Scientist: What surface does this antibody Fv cover on its target, the Flavobacterium plasmid stabilization protein ParE?

The target sequence: MEKNLKVVWTDTAKNHLKTIFNYYKEKSIQGANNIKSEILGTTKNIHFREQYQRDEIEPEYRRIIVRDYKILYFVKDEVIYISKIFSTKRNL

The starting Fv: VH: QVQLVQSGAEVKKPGASVKLSCKASGFTLRSSDISWVRQAPGQGLEWMGEIFPKRGKTNYAQKFQGRVTITADTSTSTAYMELSSLRSEDTAVYYCARENFLFSSGSSGVQALVLDSWGQGTLVTVSS VL: DIQMTQSPSSLSASVGDKVTITCHASQGISDNLAWYQQKPGKAPKPLIYAASNLQSGVPSRFSGGGSGADYTLTISSLQPEDFATYYCQQYYDDPLTFGQGTKVEIK

This is the structural model for those sequences.
């Protein structure tokens, strides 16, 4: 049985999620909770280092797309680090 | 140190208005949302509304819509709440509180919105 | 609006007792629930966020549980400083709403 790697969030990625959450909360807190749950659920389901493809712009990262957001992660010392989250369509 | 310091107690007649202040220190008001919550004597907590100071957007509980105005002045780091057409049932302690986004450092993906810092409260008494 | 109903409304307990307070939401709130402690004449103080996570500086005798629409706050061994009123609060949907409170008193 292959063991799942631990997922850890960097302070940068935490701040990115906070910014995204607050952007949606201005419209409705339920909308903010929905995007939060999608992002958290997706990152929680990263179990293996090569589960997602490398980012074309920053190939030291692997990338996940949730709506119009890129989530970038890398693996170091058997730990998955959620490193950045940003919009491909808007500045937040 | 995060701190919210509120203006002093007020005594008002029915039909009047009151404007309360909430001075923030130890954090950047522009980047933090502020809620206003009241508590009538011997009663529970009641959320009135919030302001998003970056854009000045407000969100009010329907019960207070049309009577409450929440504003923020980021240059003085002060939030305000004004309640008009006061009634005796508006007698309460009024709190401002910072809404914070909390993220557990040891937990993958846990985050919450919480009122993590509260002002000391301002008693508003409405009597004839 | 999401109604939050706490049970019991009050209780009497002795130092060292285990205390359990329940909070029922009128719909599922997906763990978007906080617990607050309030002592007389003081502002509320956060205890628990996201249903089960302790706020920084909160003693480990406090714990939160539940899911969906039904949540609990447990104090495993009551201390003298824990005599207070406790509120649950949902942040799942606007307006934000609190339970009516549970007063924990010295027996």
């Amino acid at each position: 049985m292959e063991k799942n790697l631990k997922v850890v969030w960097t302070d940068t990625a935490k701040n990115h999620l906070k910014t995204i959450f607050n952007y949606y909360k201005e419209k409705s807190i339920q909308g903010a909770n929905n995007i939060k749950s999608e992002i958290l659920g997706t990152t929680k389901n990263i179990h293996f280092r090569e589960q997602y493809q490398r980012d074309e712009i920053e190939p030291e990262y692997r990338r996940i797309i949730v709506r119009d957001y890129k989530i970038l992660y890398f693996v170091k010392d058997e730990v998955i680090y959620i490193s950045k989250i940003f919009s491909t369509k808007r500045n937040l | 140190q995060v701190q919210l310091v509120q203006s002093g107690a007020e005594v008002k007649k029915p039909g009047a208005s009151v404007k309360l202040s909430c001075k923030a220190s130890g954090f950047t008001l522009r980047s933090s949302d502020i809620s206003w919550v009241r508590q009538a004597p011997g009663q529970g907590l009641e959320w009135m509304g919030e302001i998003f100071p970056k854009r000045g957007k407000t969100n009010y509980a329907q019960k207070f819509q049309g009577r409450v105005t929440i504003t923020a002045d980021t240059s003085t780091s002060t939030a305000y709440m004004e309640l008009s057409s006061l009634r005796s049932e508006d007698t309460a302690v009024y709190y401002c509180a910072r809404e914070n986004f909390l993220f557990s450092s040891g937990s993958s993906g846990v985050q919450a919105l919480v009122l993590d810092s509260w002002g000391q409260g301002t008693l508003v008494t409405v009597s004839s | 609006d999401i109604q939050m109903t706490q049970s019991p409304s009050s209780l009497s307990a002795s130092v060292g007792d285990k205390v359990t307070i329940t909070c029922h939401a009128s719909q599922g709130i997906s763990d978007n629930l906080a617990w607050y402690q309030q002592k007389p004449g003081k502002a509320p103080k956060p205890l628990i966020y996201a249903a089960s996570n302790l706020q920084s500086g909160v003693p480990s005798r406090f714990s939160g549980g539940g899911s969906g629409a039904d949540y609990t706050l447990t104090i495993s061994s009551l201390q003298p400083e824990d005599f207070a009123t406790y509120y649950c609060q949902q942040y799942y949907d606007d307006p934000l709403t609190f339970g009516q409170g549970t007063k924990v008193e010295i027996k």

Colleague: A mostly helical face, where lysines lie among hydrophobic side chains. Every structure and outcome here comes from computation, with nothing measured. H: and L: mark the binder's heavy and light chains, target residues have no prefix, and numbering is sequential along each chain.

Scientist: H:Ser107, in CDR-H3, has no stable target contact. Is H:Ser107Glu a help, a hindrance, or neither?

Colleague: Neither, in the prediction, so the parent, our best design so far, stays. The glutamate reaches Lys6, while H:Leu113 loses contact with Phe21, perhaps offsetting that.

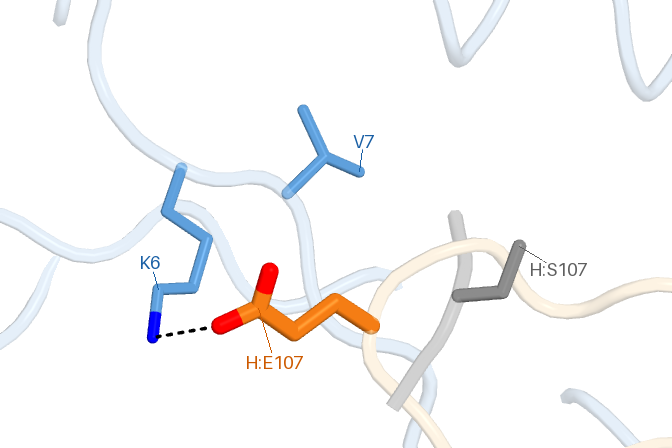
H:Ser107Glu near Lys6 and Val7, with the old side chain gray, the new one orange and target residues blue. Each close-up shows one of several predicted models, with close polar atoms joined by dashes; a bond that most other predictions lack is treated as absent in the text.

Scientist: L:Leu96, in CDR-L3, only grazes Ile29. Does L:Leu96Gly hurt?

Colleague: Yes, predicted binding suffers, and the complex has no reliable pose. The leucine may support neighbouring loops in a way glycine cannot.

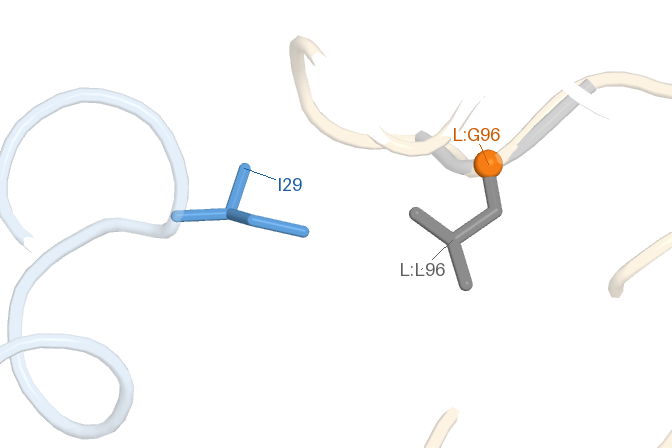
L:Leu96Gly beside Ile29.

Scientist: L:Tyr92 lies against Gln30 and hydrogen-bonds to it, while its backbone bonds to Asn33. Should I expect a boost from L:Tyr92Leu?

Colleague: No, expect about the same binding. The Gln30 contacts go and seem dispensable, while the backbone bond, which needs no aromatic ring, survives.

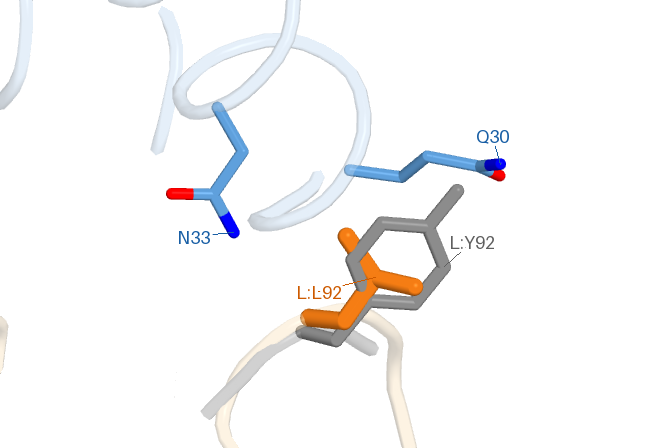
L:Tyr92Leu with Gln30 and Asn33.

Scientist: In CDR-H3, H:Glu99 forms a salt bridge with Lys25, and H:Phe103 nestles against Trp9, Lys14 and Leu17. Does H:Glu99Gln with H:Phe103Ser tighten or loosen the modelled complex?

Colleague: It loosens it greatly, leaving the pose uncertain. Losing either the charge pair or the hydrophobic cover could be responsible.

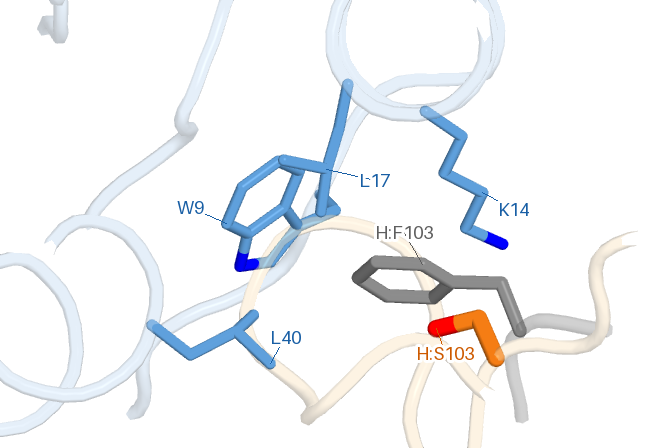
H:Phe103Ser laid onto the parent's pose, with Trp9, Lys14, Leu17 and Leu40.

Scientist: H:Arg55, in CDR-H2, makes a salt bridge with Glu26, and H:Ser105, in CDR-H3, has no lasting partner. What's the outcome of H:Arg55Ile plus H:Ser105Glu?

Colleague: No meaningful predicted shift. Isoleucine rests against Glu26, the new glutamate stays unengaged, and L:Asn32 gains contact with Asn33. That salt bridge appears replaceable.

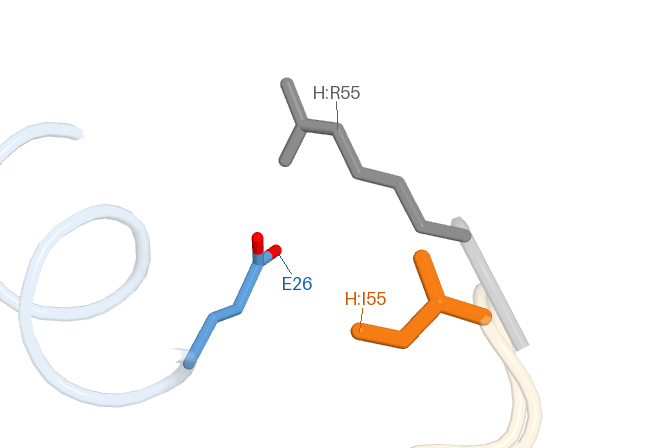
H:Arg55Ile beside Glu26.

Scientist: H:Leu113 sits against Phe21, Lys25 and Ile29. Does H:Leu113Ile lose or gain affinity relative to the parent?

Colleague: It loses predicted affinity, with no dependable pose. Both residues are hydrophobic, so shape probably matters: isoleucine branches closer to the backbone.

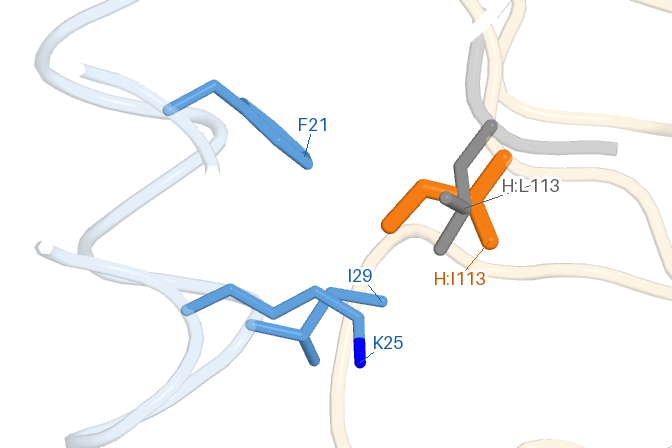
H:Leu113Ile among Phe21, Lys25 and Ile29.

Scientist: H:Glu99 pairs with Lys25, and H:Gln111 leans on Lys36 and Leu40. What's your verdict on H:Glu99Tyr with H:Gln111Tyr?

Colleague: A predicted hindrance, and the new contacts are unclear. The acid facing Lys25 is removed again, though crowding by either ring could also explain it.

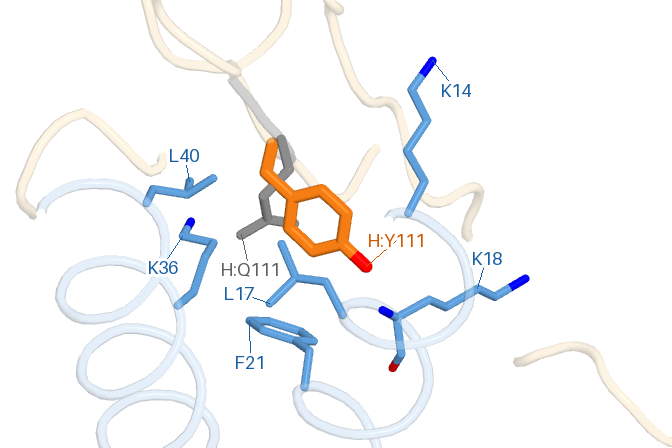
H:Gln111Tyr with target residues including Phe21, Lys36 and Leu40.

Scientist: H:Ser105 holds nothing steadily on the target. Before I order H:Ser105Gln, does it hurt binding?

Colleague: Yes, predicted binding suffers badly, and no trustworthy pose emerges. The contacts don't explain this, and size alone is unconvincing, since the design with glutamate here is neutral.

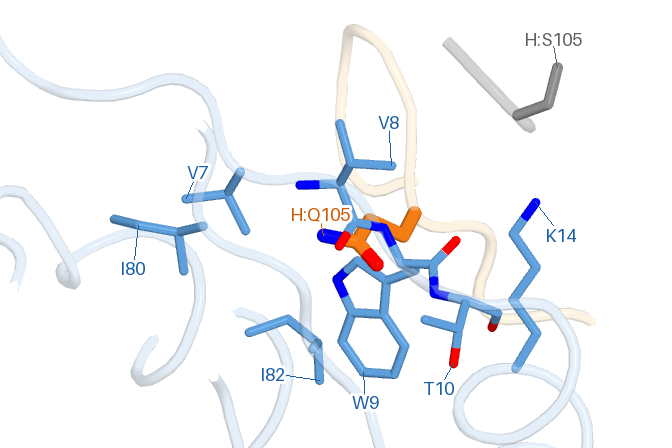
H:Ser105Gln laid onto the parent's pose, with target residues including Trp9, Thr10 and Lys14.

Scientist: H:Phe103 covers Trp9, Lys14 and Leu17, while H:Gly109 skims Trp9 and Leu40. Should I expect a boost from H:Phe103Pro with H:Gly109Arg?

Colleague: No, expect a steep decline, with the pose unresolved. Proline removes the aromatic ring, and arginine brings bulk and positive charge to a lysine-rich face. Either might be costly.

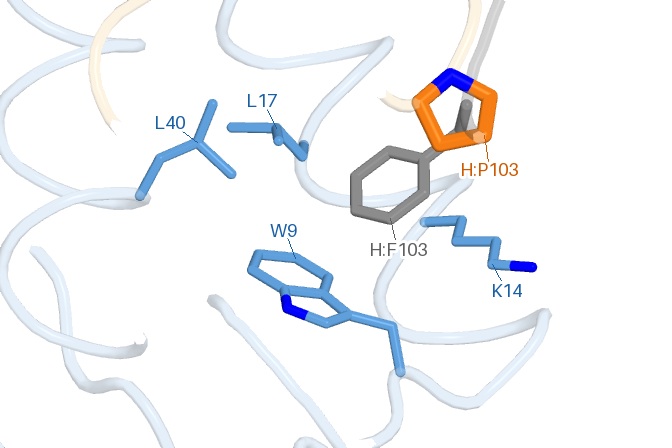
H:Phe103Pro laid onto the parent's pose, with Trp9, Lys14, Leu17 and Leu40.

Scientist: L:Tyr91, in CDR-L3, hydrogen-bonds to Asn33 through its backbone. Does L:Tyr91Trp tighten or loosen the modelled complex?

Colleague: It tightens it, and this design becomes the parent. Tryptophan keeps the bond and reaches Ile29, so its larger ring plausibly buries more hydrophobic surface. H:Gln111 also trades its packing against Lys36 for a backbone hydrogen bond.

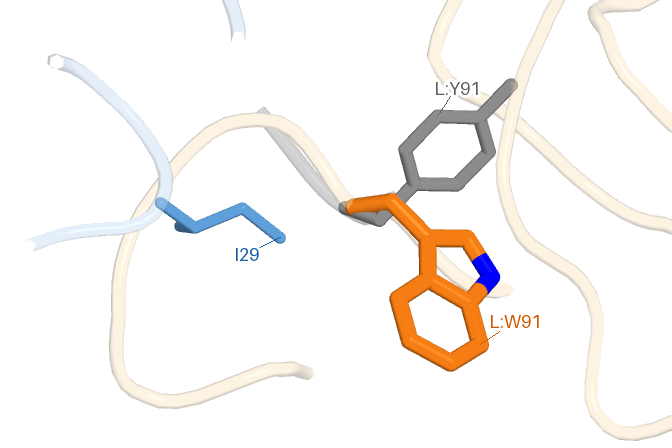
L:Tyr91Trp beside Ile29.

Scientist: H:Val110, in CDR-H3, makes no persistent target contact. What comes of H:Val110Arg?

Colleague: A large reduction in predicted binding, without a settled pose. Lost contacts can't explain it. Arginine might disturb the loop or be repelled by Lys36.

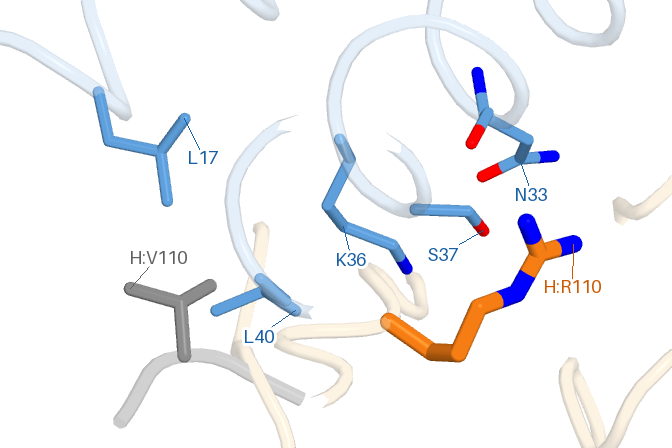
H:Val110Arg laid onto the parent's pose, with target residues including Asn33, Lys36 and Leu40.

Scientist: In this parent, H:Ser107 brushes Val7 and H:Ala112 just reaches Lys36. Does H:Ser107Glu with H:Ala112Gly lose or gain affinity?

Colleague: It gains predicted affinity, and both mutations carry forward. Glutamate lies against Lys6 and forms a salt bridge, glycine has no regular contact, and H:Gln111 returns from hydrogen bonding to packing against Lys36. Glycine may let the loop position the acid. Still, H:Ser107Glu alone is neutral in the earlier parent, so neither mutation gets sole credit.

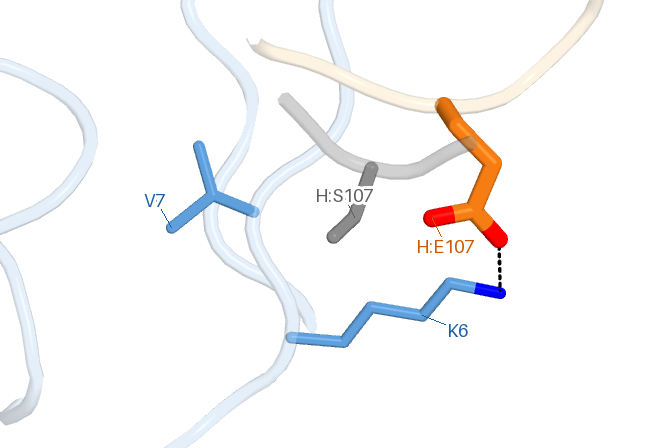
H:Ser107Glu with Lys6 and Val7.

Scientist: H:Gly106 lightly touches Lys14, as H:Gly109 does Trp9 and Leu40. Is H:Gly106Pro with H:Gly109Ile a help or a hindrance?

Colleague: Neither, really, as computed. Isoleucine settles against Trp9 and Leu40, while proline only grazes Val8, Trp9 and Lys14. Loop strain may cancel the added packing.

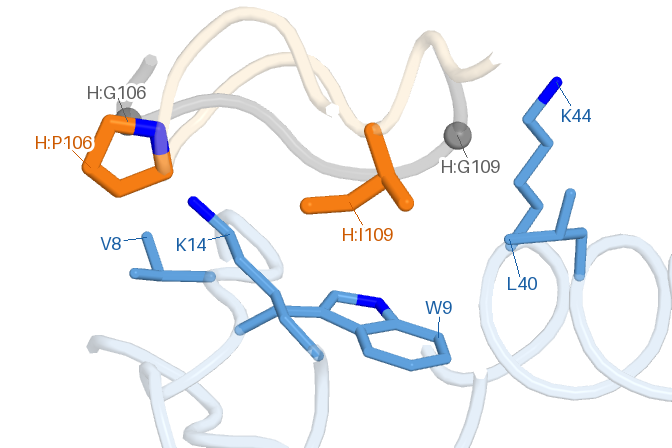
H:Gly109Ile and H:Gly106Pro with Val8, Trp9, Lys14, Leu40 and Lys44.

Scientist: H:Lys57, in CDR-H2, lies along Glu26 and hydrogen-bonds to its backbone. L:Asn32, in CDR-L1, bonds to Lys36. Does H:Lys57Pro with L:Asn32Met hurt?

Colleague: No, the prediction is essentially neutral. Both hydrogen bonds disappear, but proline still touches Glu26 and methionine meets Asn33, which may compensate.

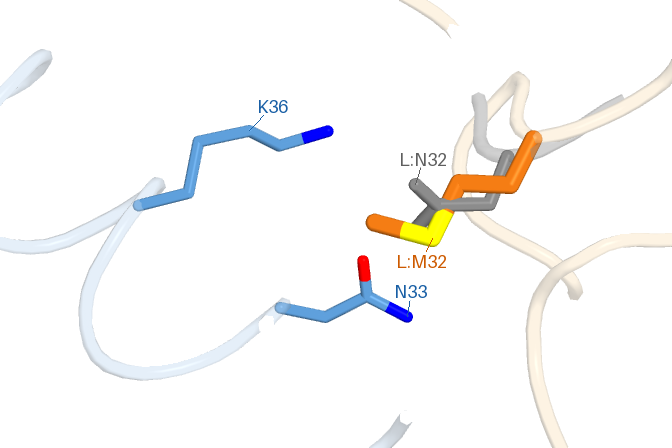
L:Asn32Met with Asn33 and Lys36.

Scientist: H:Gln111 rests on Lys36 and Leu40, and L:Asp94, in CDR-L3, now scarcely meets Ile29. Should I expect a boost from H:Gln111Pro with L:Asp94Leu?

Colleague: Yes, a large boost is predicted, and both are kept. Proline retains the contacts with Lys36 and Leu40, and leucine presses against Ile29, which L:Trp91 gives up. H:Lys57 gains a hydrogen bond to the Lys27 backbone, and the H:Ser104 backbone gains one to Lys14. Leucine probably suits Ile29 better than a charged aspartate does, and proline may stiffen CDR-H3, but their contributions can't be separated.

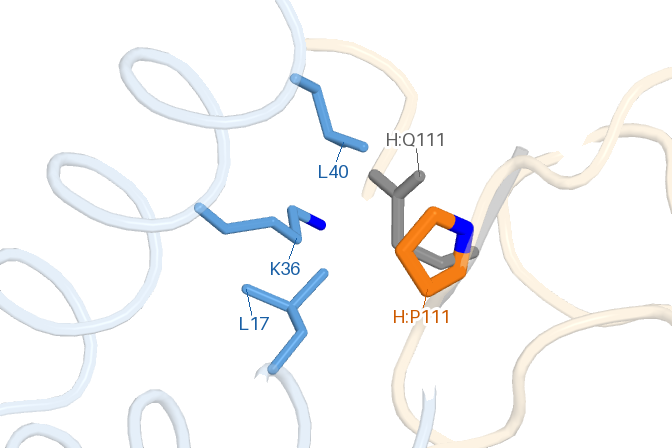
H:Gln111Pro with Leu17, Lys36 and Leu40.

Scientist: Which design is best overall?

Colleague: The one combining H:Ser107Glu, H:Gln111Pro, H:Ala112Gly, L:Tyr91Trp and L:Asp94Leu. Its predicted binding is far better than the start's, with a confidently modelled interface.

Its sequence: VH: QVQLVQSGAEVKKPGASVKLSCKASGFTLRSSDISWVRQAPGQGLEWMGEIFPKRGKTNYAQKFQGRVTITADTSTSTAYMELSSLRSEDTAVYYCARENFLFSSGESGVPGLVLDSWGQGTLVTVSS VL: DIQMTQSPSSLSASVGDKVTITCHASQGISDNLAWYQQKPGKAPKPLIYAASNLQSGVPSRFSGGGSGADYTLTISSLQPEDFATYYCQQWYDLPLTFGQGTKVEIK

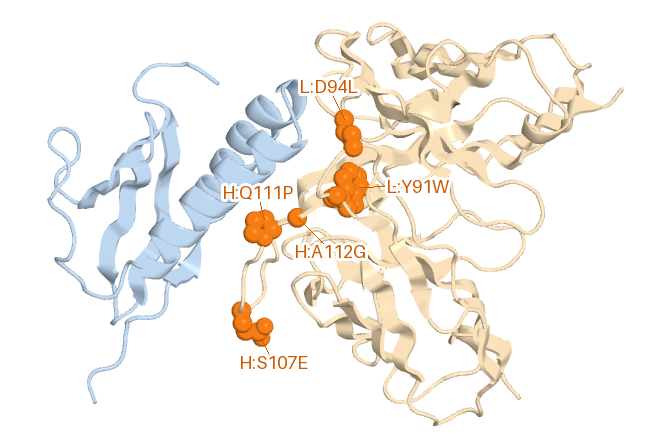
The whole final complex, target pale blue and binder pale orange, with side chains that differ from the start as orange spheres.

Scientist: So what does this target want from a binder?

Colleague: The predictions favor acids around Lys25, supplied by H:Asp33, H:Glu50 and H:Glu99, with aromatic H:Phe52 alongside. They also favor hydrophobic cover: H:Phe101 and H:Phe103 across Trp9, Leu17 and Phe21, H:Leu113 against Phe21, H:Pro111 by Leu40, and L:Leu94 on Ile29, with the large ring of L:Trp91 nearby. The bridge from H:Glu107 to Lys6 is less certain, since it isn't among the final design's main contacts.

They disfavor designs that replace H:Glu99 or H:Phe103, though that evidence comes from paired mutations. They also argue against isoleucine at H:113, glycine at L:96, glutamine at H:105 and arginine at H:110, so even a residue with little target contact isn't necessarily free to change.